Interviewer: The target is a bacterial DUF4242 domain-containing protein: MKKYLIKREMPGISQTPQDKLEEAGKNSESVLVEMRSEGKGINQVQSYIAGDCIFCVYQADSTELIHEHGERSHFPVTEISEISDVVEHDTSGQ

The starting binder is a nanobody, numbered sequentially along its chain: EVQLVESGGRLVRTGGSLRLSCAASGLTSRNYVASWFRQAPGKEREVVADILMNGPTTWHADFVKGRFTISRDNAKNTVYLQMNSLKPEDTAVYYCARGKYLLFDDYDHWGQGTQVTVSS

Structure prediction before any mutation:
Amino acid sequence: MKKYLIKREMPGISQTPQDKLEEAGKNSESVLVEMRSEGKGINQVQSYIAGDCIFCVYQADSTELIHEHGERSHFPVTEISEISDVVEHDTSGQ
Amino acid sequence: EVQLVESGGRLVRTGGSLRLSCAASGLTSRNYVASWFRQAPGKEREVVADILMNGPTTWHADFVKGRFTISRDNAKNTVYLQMNSLKPEDTAVYYCARGKYLLFDDYDHWGQGTQVTVSS
């Protein structure tokens, strides 16, 4: 399954109350569970809220599934990029 | 085209109850977010509650939790706001709106508003 970086432009997202974020997260996960029960390969890996955006890492069998999840869960999909590599730097020598 | 019409706003006493309705027409699907907003004179418009029309998710602002409840009747294409334990600070024009997304203010249709006045 390929990994994708998803940009979701959502002005004001960093000021959203935590309980609202939690309800939206539950909704997003319930949609993923439903899609997997339909035989669709899609998983959320991690999501970062930064500035006016959410950046999500998903695994999916196609970008069409990422768009379907966004439509069903009411989250924008502004940009999708396939993740080719992860690069880590060794910072233990501070 | 999509039209939203609010109703039910009136004058009530502190501690009273009201139910607002938002009737929608011209809808092509129920795949949207419906919201109640309010705006008091001289203040910014603020979100009161959200509901997904195609699922069970709701959210209520802290300043109305335990007092206001958003609900829907999809057979009537109507969203409601049940308002209990009303306070003078709840006095405002209440608007319904619909949008595509949760968590941010990208609403494509708004109603005309309905006035709620809470007297002491």

How does it sit?

Designer: Its CDR3 residues Tyr101, Leu102, Leu103 and Phe104 cover a largely hydrophobic patch including the target's Met10, Ala24, Phe75 and Pro76. All three CDRs meet target His74, while binder Asp50 and Lys65 form salt bridges with target Lys20 and Asp19. These structures and every binding change are computed by a model, not measured.

Interviewer: I need something at least as good as this baseline. Does Asn54Asp clear that bar?

Designer: Yes, it is predicted to surpass it by far. This CDR2 residue keeps its hydrogen bond to target His74 and now also packs against it. A carboxylate may be a stronger partner for histidine than a neutral amide. This mutant becomes the baseline.

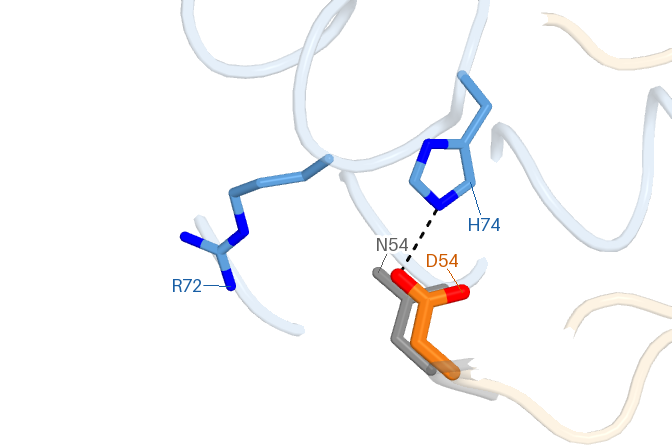
Asn54Asp beside target Arg72 and His74, with the old side chain gray, the new one orange and target residues blue. Only one of the repeated predictions is pictured each time, with dashes for its possible hydrogen bonds; the discussion ignores those that don't recur across predictions.

Interviewer: Phe104Ala would impair recognition of the target. True?

Designer: True, predicted recognition suffers. The ring rests against target Met10 and Pro11, whereas alanine only grazes Met10, probably leaving that hydrophobic surface uncovered. Phe104 stays.

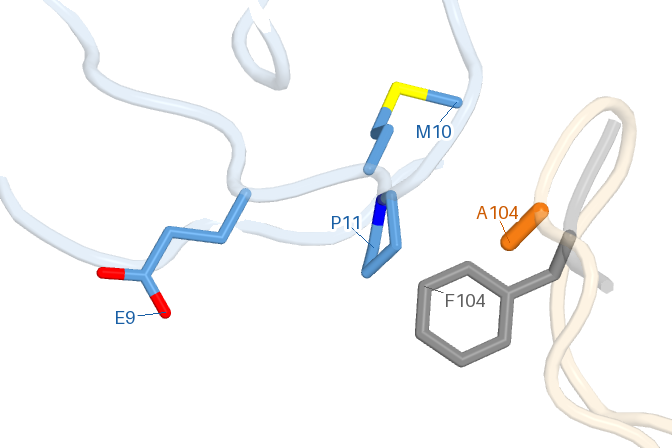
Phe104Ala with target Glu9, Met10 and Pro11.

Interviewer: My budget covers only improvements. Does Thr57Ser with Phe104Pro qualify?

Designer: It doesn't; predicted binding goes down. In CDR2, serine still touches target Asn27 but hydrogen-bonds to Glu23 instead. Proline keeps contact with target Met10 and Pro11, while binder Leu103 loses target Phe75. Either replacement could be responsible, and neither is kept.

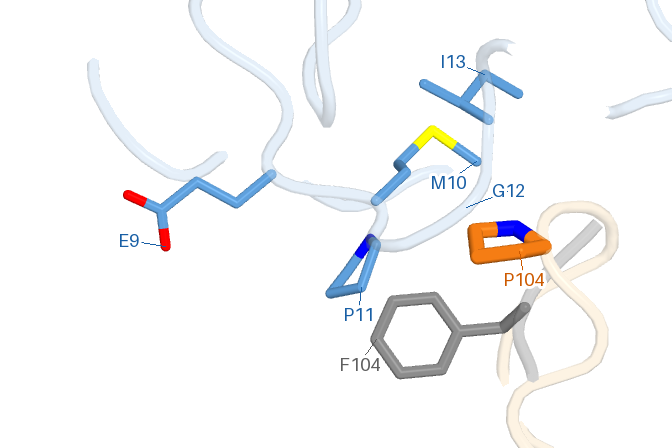
Phe104Pro with the target stretch from Glu9 to Ile13.

Interviewer: Does the nanobody bind better with Leu103Asp?

Designer: No, far worse in the prediction. Leucine nestles among target Met10, Ile13, Lys20, Ala24 and Phe75. Burying a charge there is probably costly, but the mutant cannot be placed reliably, so its contacts are unknown.

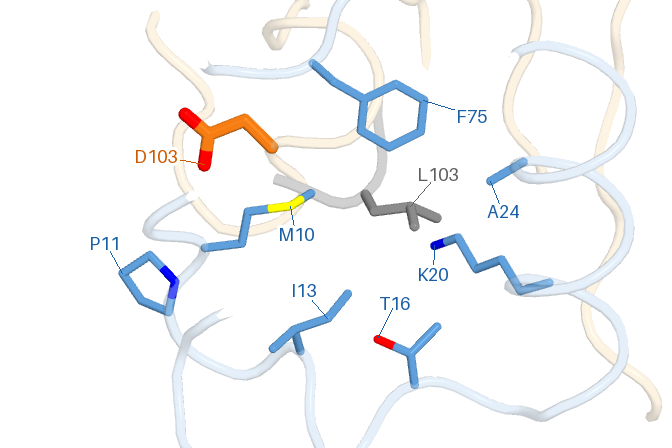
Leu103Asp laid onto the baseline pose, with target Met10, Ile13, Lys20, Ala24 and Phe75.

Interviewer: Suppose I claim that Leu102Tyr with Leu103Gly binds about as well as the baseline. True or false?

Designer: False; it is expected to bind far worse. Tyrosine retains target Ala24 and the backbone hydrogen bond with His74, but loses Phe75. Glycine gives up Leu103's packing and merely brushes target Lys20. The emptied pocket is a plausible cause, though this pair doesn't isolate it.

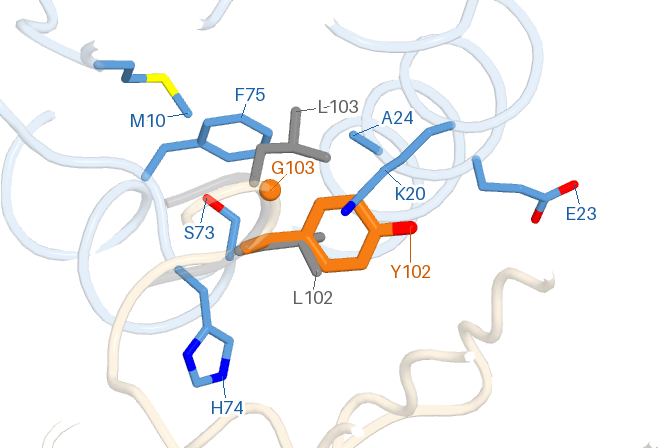
Leu102Tyr and Leu103Gly with target Met10, Lys20, Ala24, His74 and Phe75.

Interviewer: Is Tyr32Asn with Leu103Met tolerated without loss of affinity?

Designer: Yes, predicted affinity is about unchanged. In CDR1, asparagine touches target His74 as tyrosine does. Methionine, also hydrophobic, keeps leucine's partners and adds target Thr16 and Leu21, while binder Leu102 loses target Ala24. With no net gain, the baseline stays.

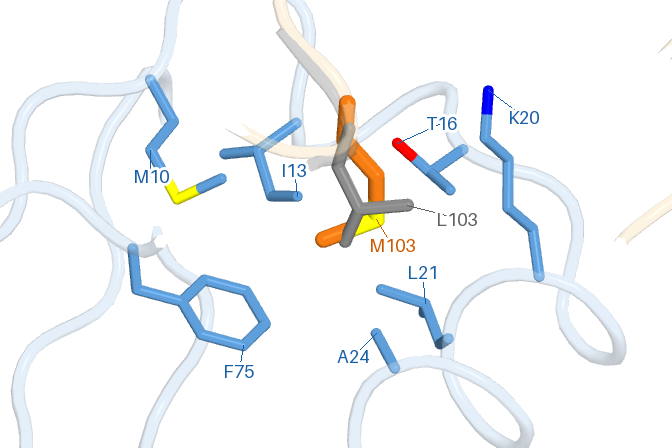
Leu103Met among target Met10, Ile13, Thr16, Leu21 and Phe75.

Interviewer: Is Tyr32His at least as good as the baseline?

Designer: Yes, it roughly matches it in the model. Either ring lies against target His74, suggesting that this contact doesn't specifically need tyrosine. The replacement isn't carried forward.

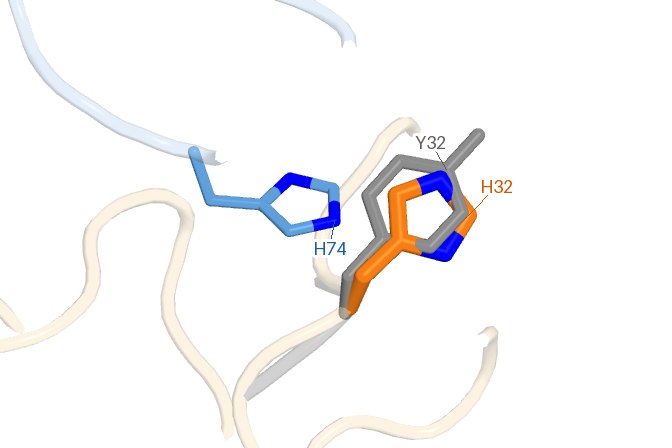
Tyr32His beside target His74.

Interviewer: Leu52Ile with Gly55Arg would impair recognition. Is that true?

Designer: Not true; predicted recognition improves. Isoleucine preserves the packing against target His74, though binder Asp54 loses its own. Where glycine has no steady contact, arginine reaches from CDR2 to a target helix, hydrogen-bonding to Asn27 and Ser30, leaning on Val31 and forming a salt bridge with Glu34. Those contacts plausibly help, although the two replacements come together. Both join the baseline.

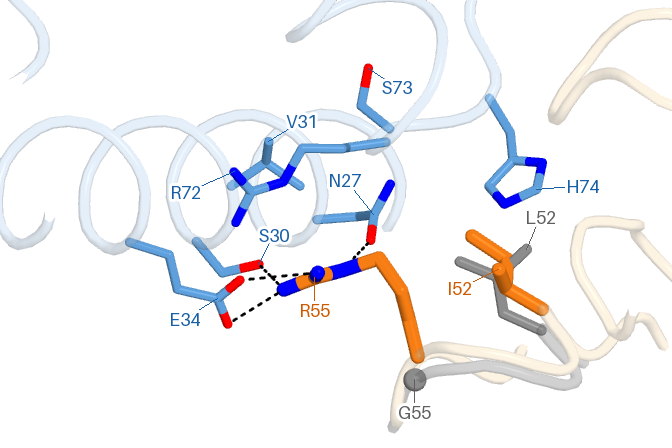
Gly55Arg and Leu52Ile with target Asn27, Ser30, Val31, Glu34 and His74.

Interviewer: Does Trp59Glu earn a place in my improvements-only budget?

Designer: It doesn't; computed binding drops sharply. This CDR2 tryptophan hydrogen-bonds to target Asp19 and lies across Asp19 and Lys20. Glutamate touches only target Glu23, and binder Leu103 loses target Phe75. Trading a broad ring for a negative charge probably suits these acidic neighbors poorly.

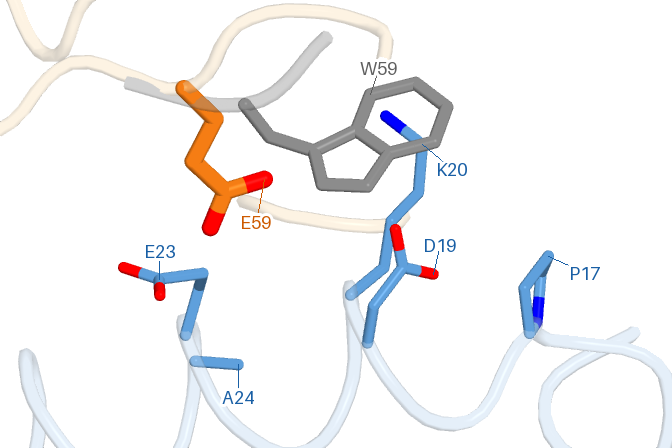
Trp59Glu with target Asp19, Lys20 and Glu23.

Interviewer: Is binding better with Thr57Pro?

Designer: No, it is predicted to be much worse. Proline still touches target Asn27 but lacks threonine's hydrogen bond to it. The earlier serine mutant also loses that bond, so it may matter, and proline could additionally strain the loop.

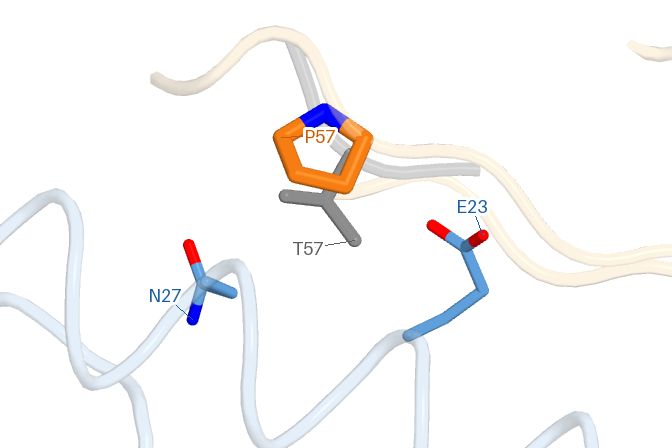
Thr57Pro beside target Glu23 and Asn27.

Interviewer: Leu103Glu and the baseline bind about equally. True or false?

Designer: False; the mutant's modelled binding is far worse. Glutamate makes no steady contact, and the nanobody shifts. Binder Asn31, Val33 and Ile52 lose their contacts with target His74, while binder Tyr32 and Asp54 settle against it and Tyr101 meets target Ala24. As with aspartate, the pocket seems to reject a charge.

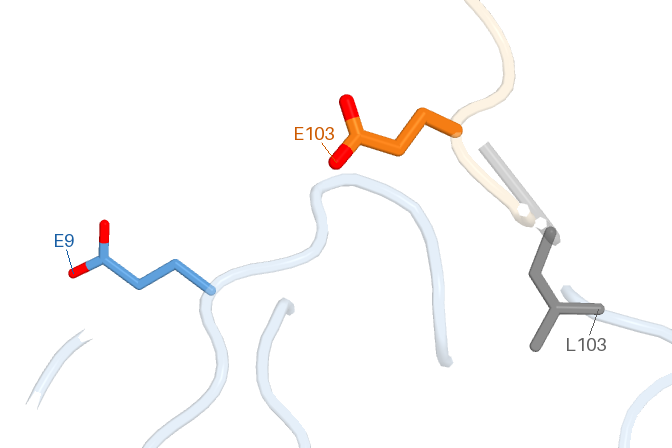
Leu103Glu with target Glu9, the old binder laid onto the new pose.

Interviewer: Can the binder take Tyr101Ser without losing affinity?

Designer: No, predicted affinity falls. Tyrosine spans target His74, Phe75 and Pro76, while serine hardly reaches His74. Binder Asn31 gains packing there, but binder Lys100 loses its salt bridge to target Glu71 and its backbone hydrogen bond to His74. The ring may therefore also hold its neighbor in position.

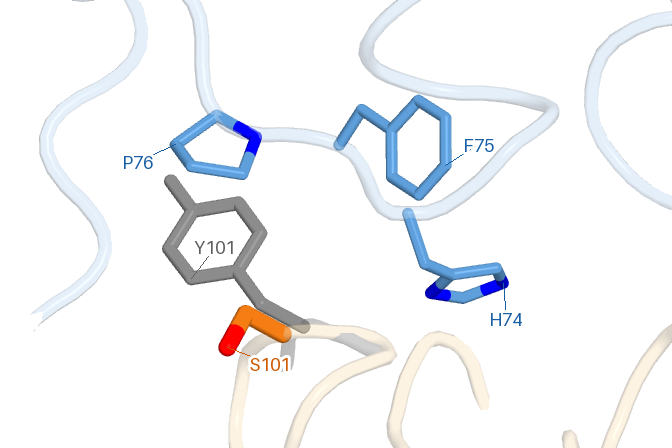
Tyr101Ser with target His74, Phe75 and Pro76.

Interviewer: Does Arg55Asn clear the bar of matching the baseline?

Designer: No, it falls far short in the prediction. Asparagine keeps the hydrogen bond to target Asn27 but misses Ser30, Val31 and Glu34. Binder Asn31, Val33 and Lys100 also lose contacts with target His74, though binder Tyr32 gains one. This isolates arginine's contribution, which probably rests on reach and charge.

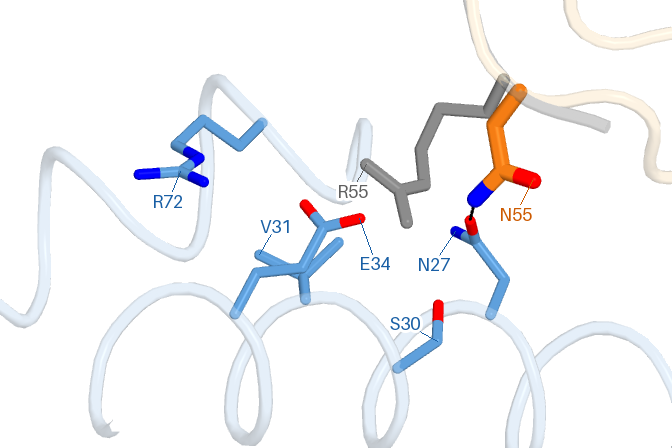
Arg55Asn with target Asn27, Ser30, Val31 and Glu34.

Interviewer: Leu102Trp would impair recognition. True?

Designer: Not true; recognition is expected to improve. Tryptophan keeps the contact with target Ala24 and the backbone hydrogen bond with His74, and adds packing against Lys20, Glu23 and Phe75. The larger ring seems to fill the space between the target's helix and loop. This mutant becomes the baseline.

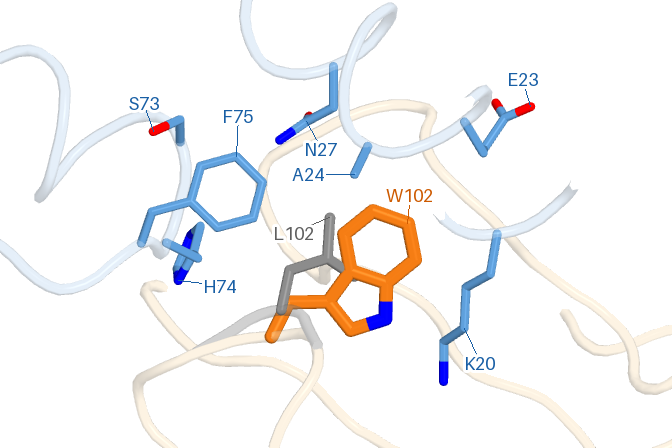
Leu102Trp among target Lys20, Glu23, Ala24, His74 and Phe75.

Interviewer: If I pay only for better binding, does Phe104Lys qualify?

Designer: It doesn't; predicted binding falls steeply. Phenylalanine covers target Met10, Pro11 and Pro76, a nonpolar surface unlikely to welcome lysine's charge. That is an inference, since the mutant has no dependable pose.

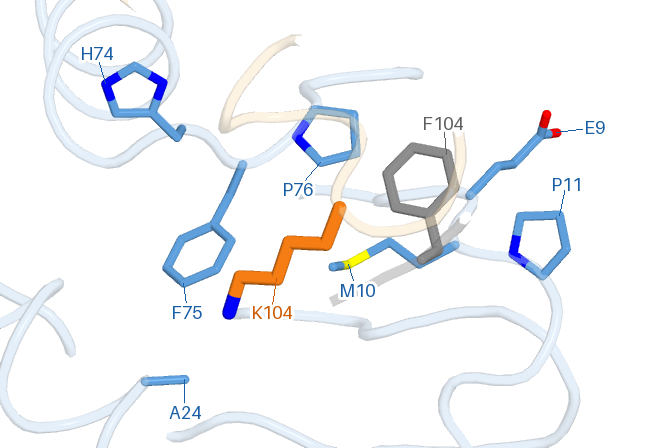
Phe104Lys laid onto the baseline pose, with target Met10, Pro11 and Pro76.

Interviewer: Does Trp102Asn bind the target better?

Designer: No, far worse according to the model. The backbone hydrogen bond with target His74 survives, but the ring's packing disappears. Binder Leu103 also loses target Met10, and binder Phe104 loses target Pro76, suggesting that a small polar residue here loosens the neighboring loop.

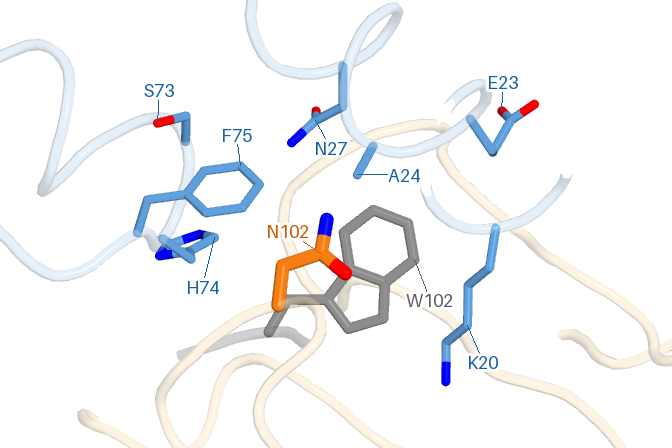
Trp102Asn with target Lys20, Glu23, Ala24, His74 and Phe75.

Interviewer: My claim is that Arg55Ile binds about as well as the baseline. True or false?

Designer: False; predicted binding is far weaker. Isoleucine cannot supply arginine's hydrogen bonds to target Asn27 and Ser30 or its salt bridge with Glu34. No trustworthy pose emerges, and those losses alone may not explain it, since earlier designs dock with glycine here.

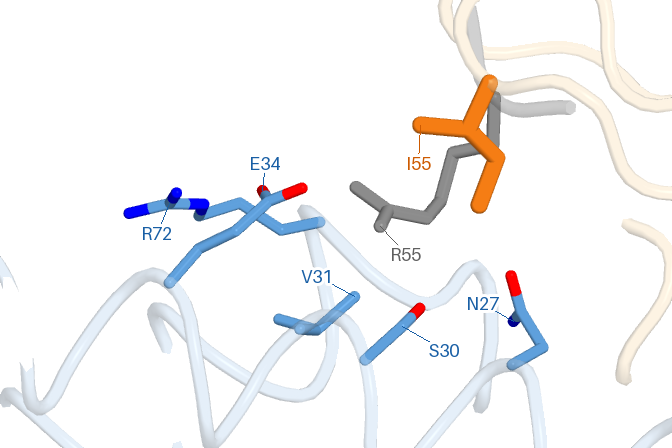
Arg55Ile laid onto the baseline pose, with target Asn27, Ser30, Val31 and Glu34.

Interviewer: Which design comes out best overall?

Designer: The one carrying Leu52Ile, Asn54Asp, Gly55Arg and Leu102Trp. It is predicted to bind far better than the start, with a confidently modelled interface: EVQLVESGGRLVRTGGSLRLSCAASGLTSRNYVASWFRQAPGKEREVVADIIMDRPTTWHADFVKGRFTISRDNAKNTVYLQMNSLKPEDTAVYYCARGKYWLFDDYDHWGQGTQVTVSS

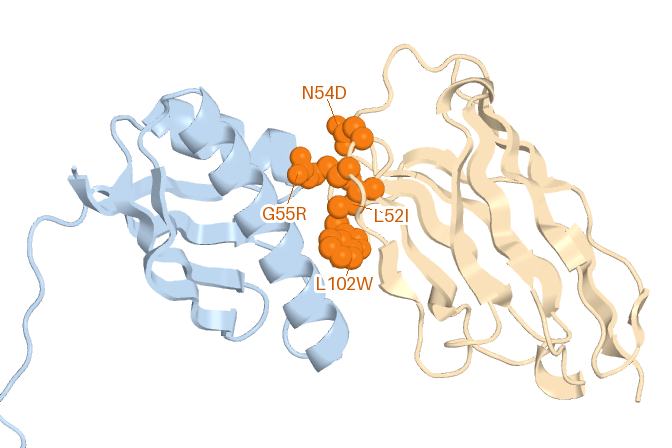
The final complex, with the target pale blue, the binder pale orange and side chains that differ from the start as orange spheres.

Interviewer: So what does this target want from a binder?

Designer: The predictions favor a bulky, hydrophobic CDR3: Tyr101 over target His74 to Pro76, Trp102 between helix and loop, Leu103 in the pocket by target Met10 and Phe75, and Phe104 over target Met10 and Pro11. Methionine may also serve at 103.

In CDR2, they favor well-matched polar partners: Asp54 for target His74, the long, positive Arg55 for target Asn27, Ser30 and Glu34, and Thr57 for Asn27. They also favor Trp59's broad ring beside target Asp19 and Lys20. Binder position 32 appears more forgiving.

They argue against acids at binder positions 59 and 103, lysine at 104, proline at 57, shorter neutral residues at 55, and small side chains anywhere from 101 to 104.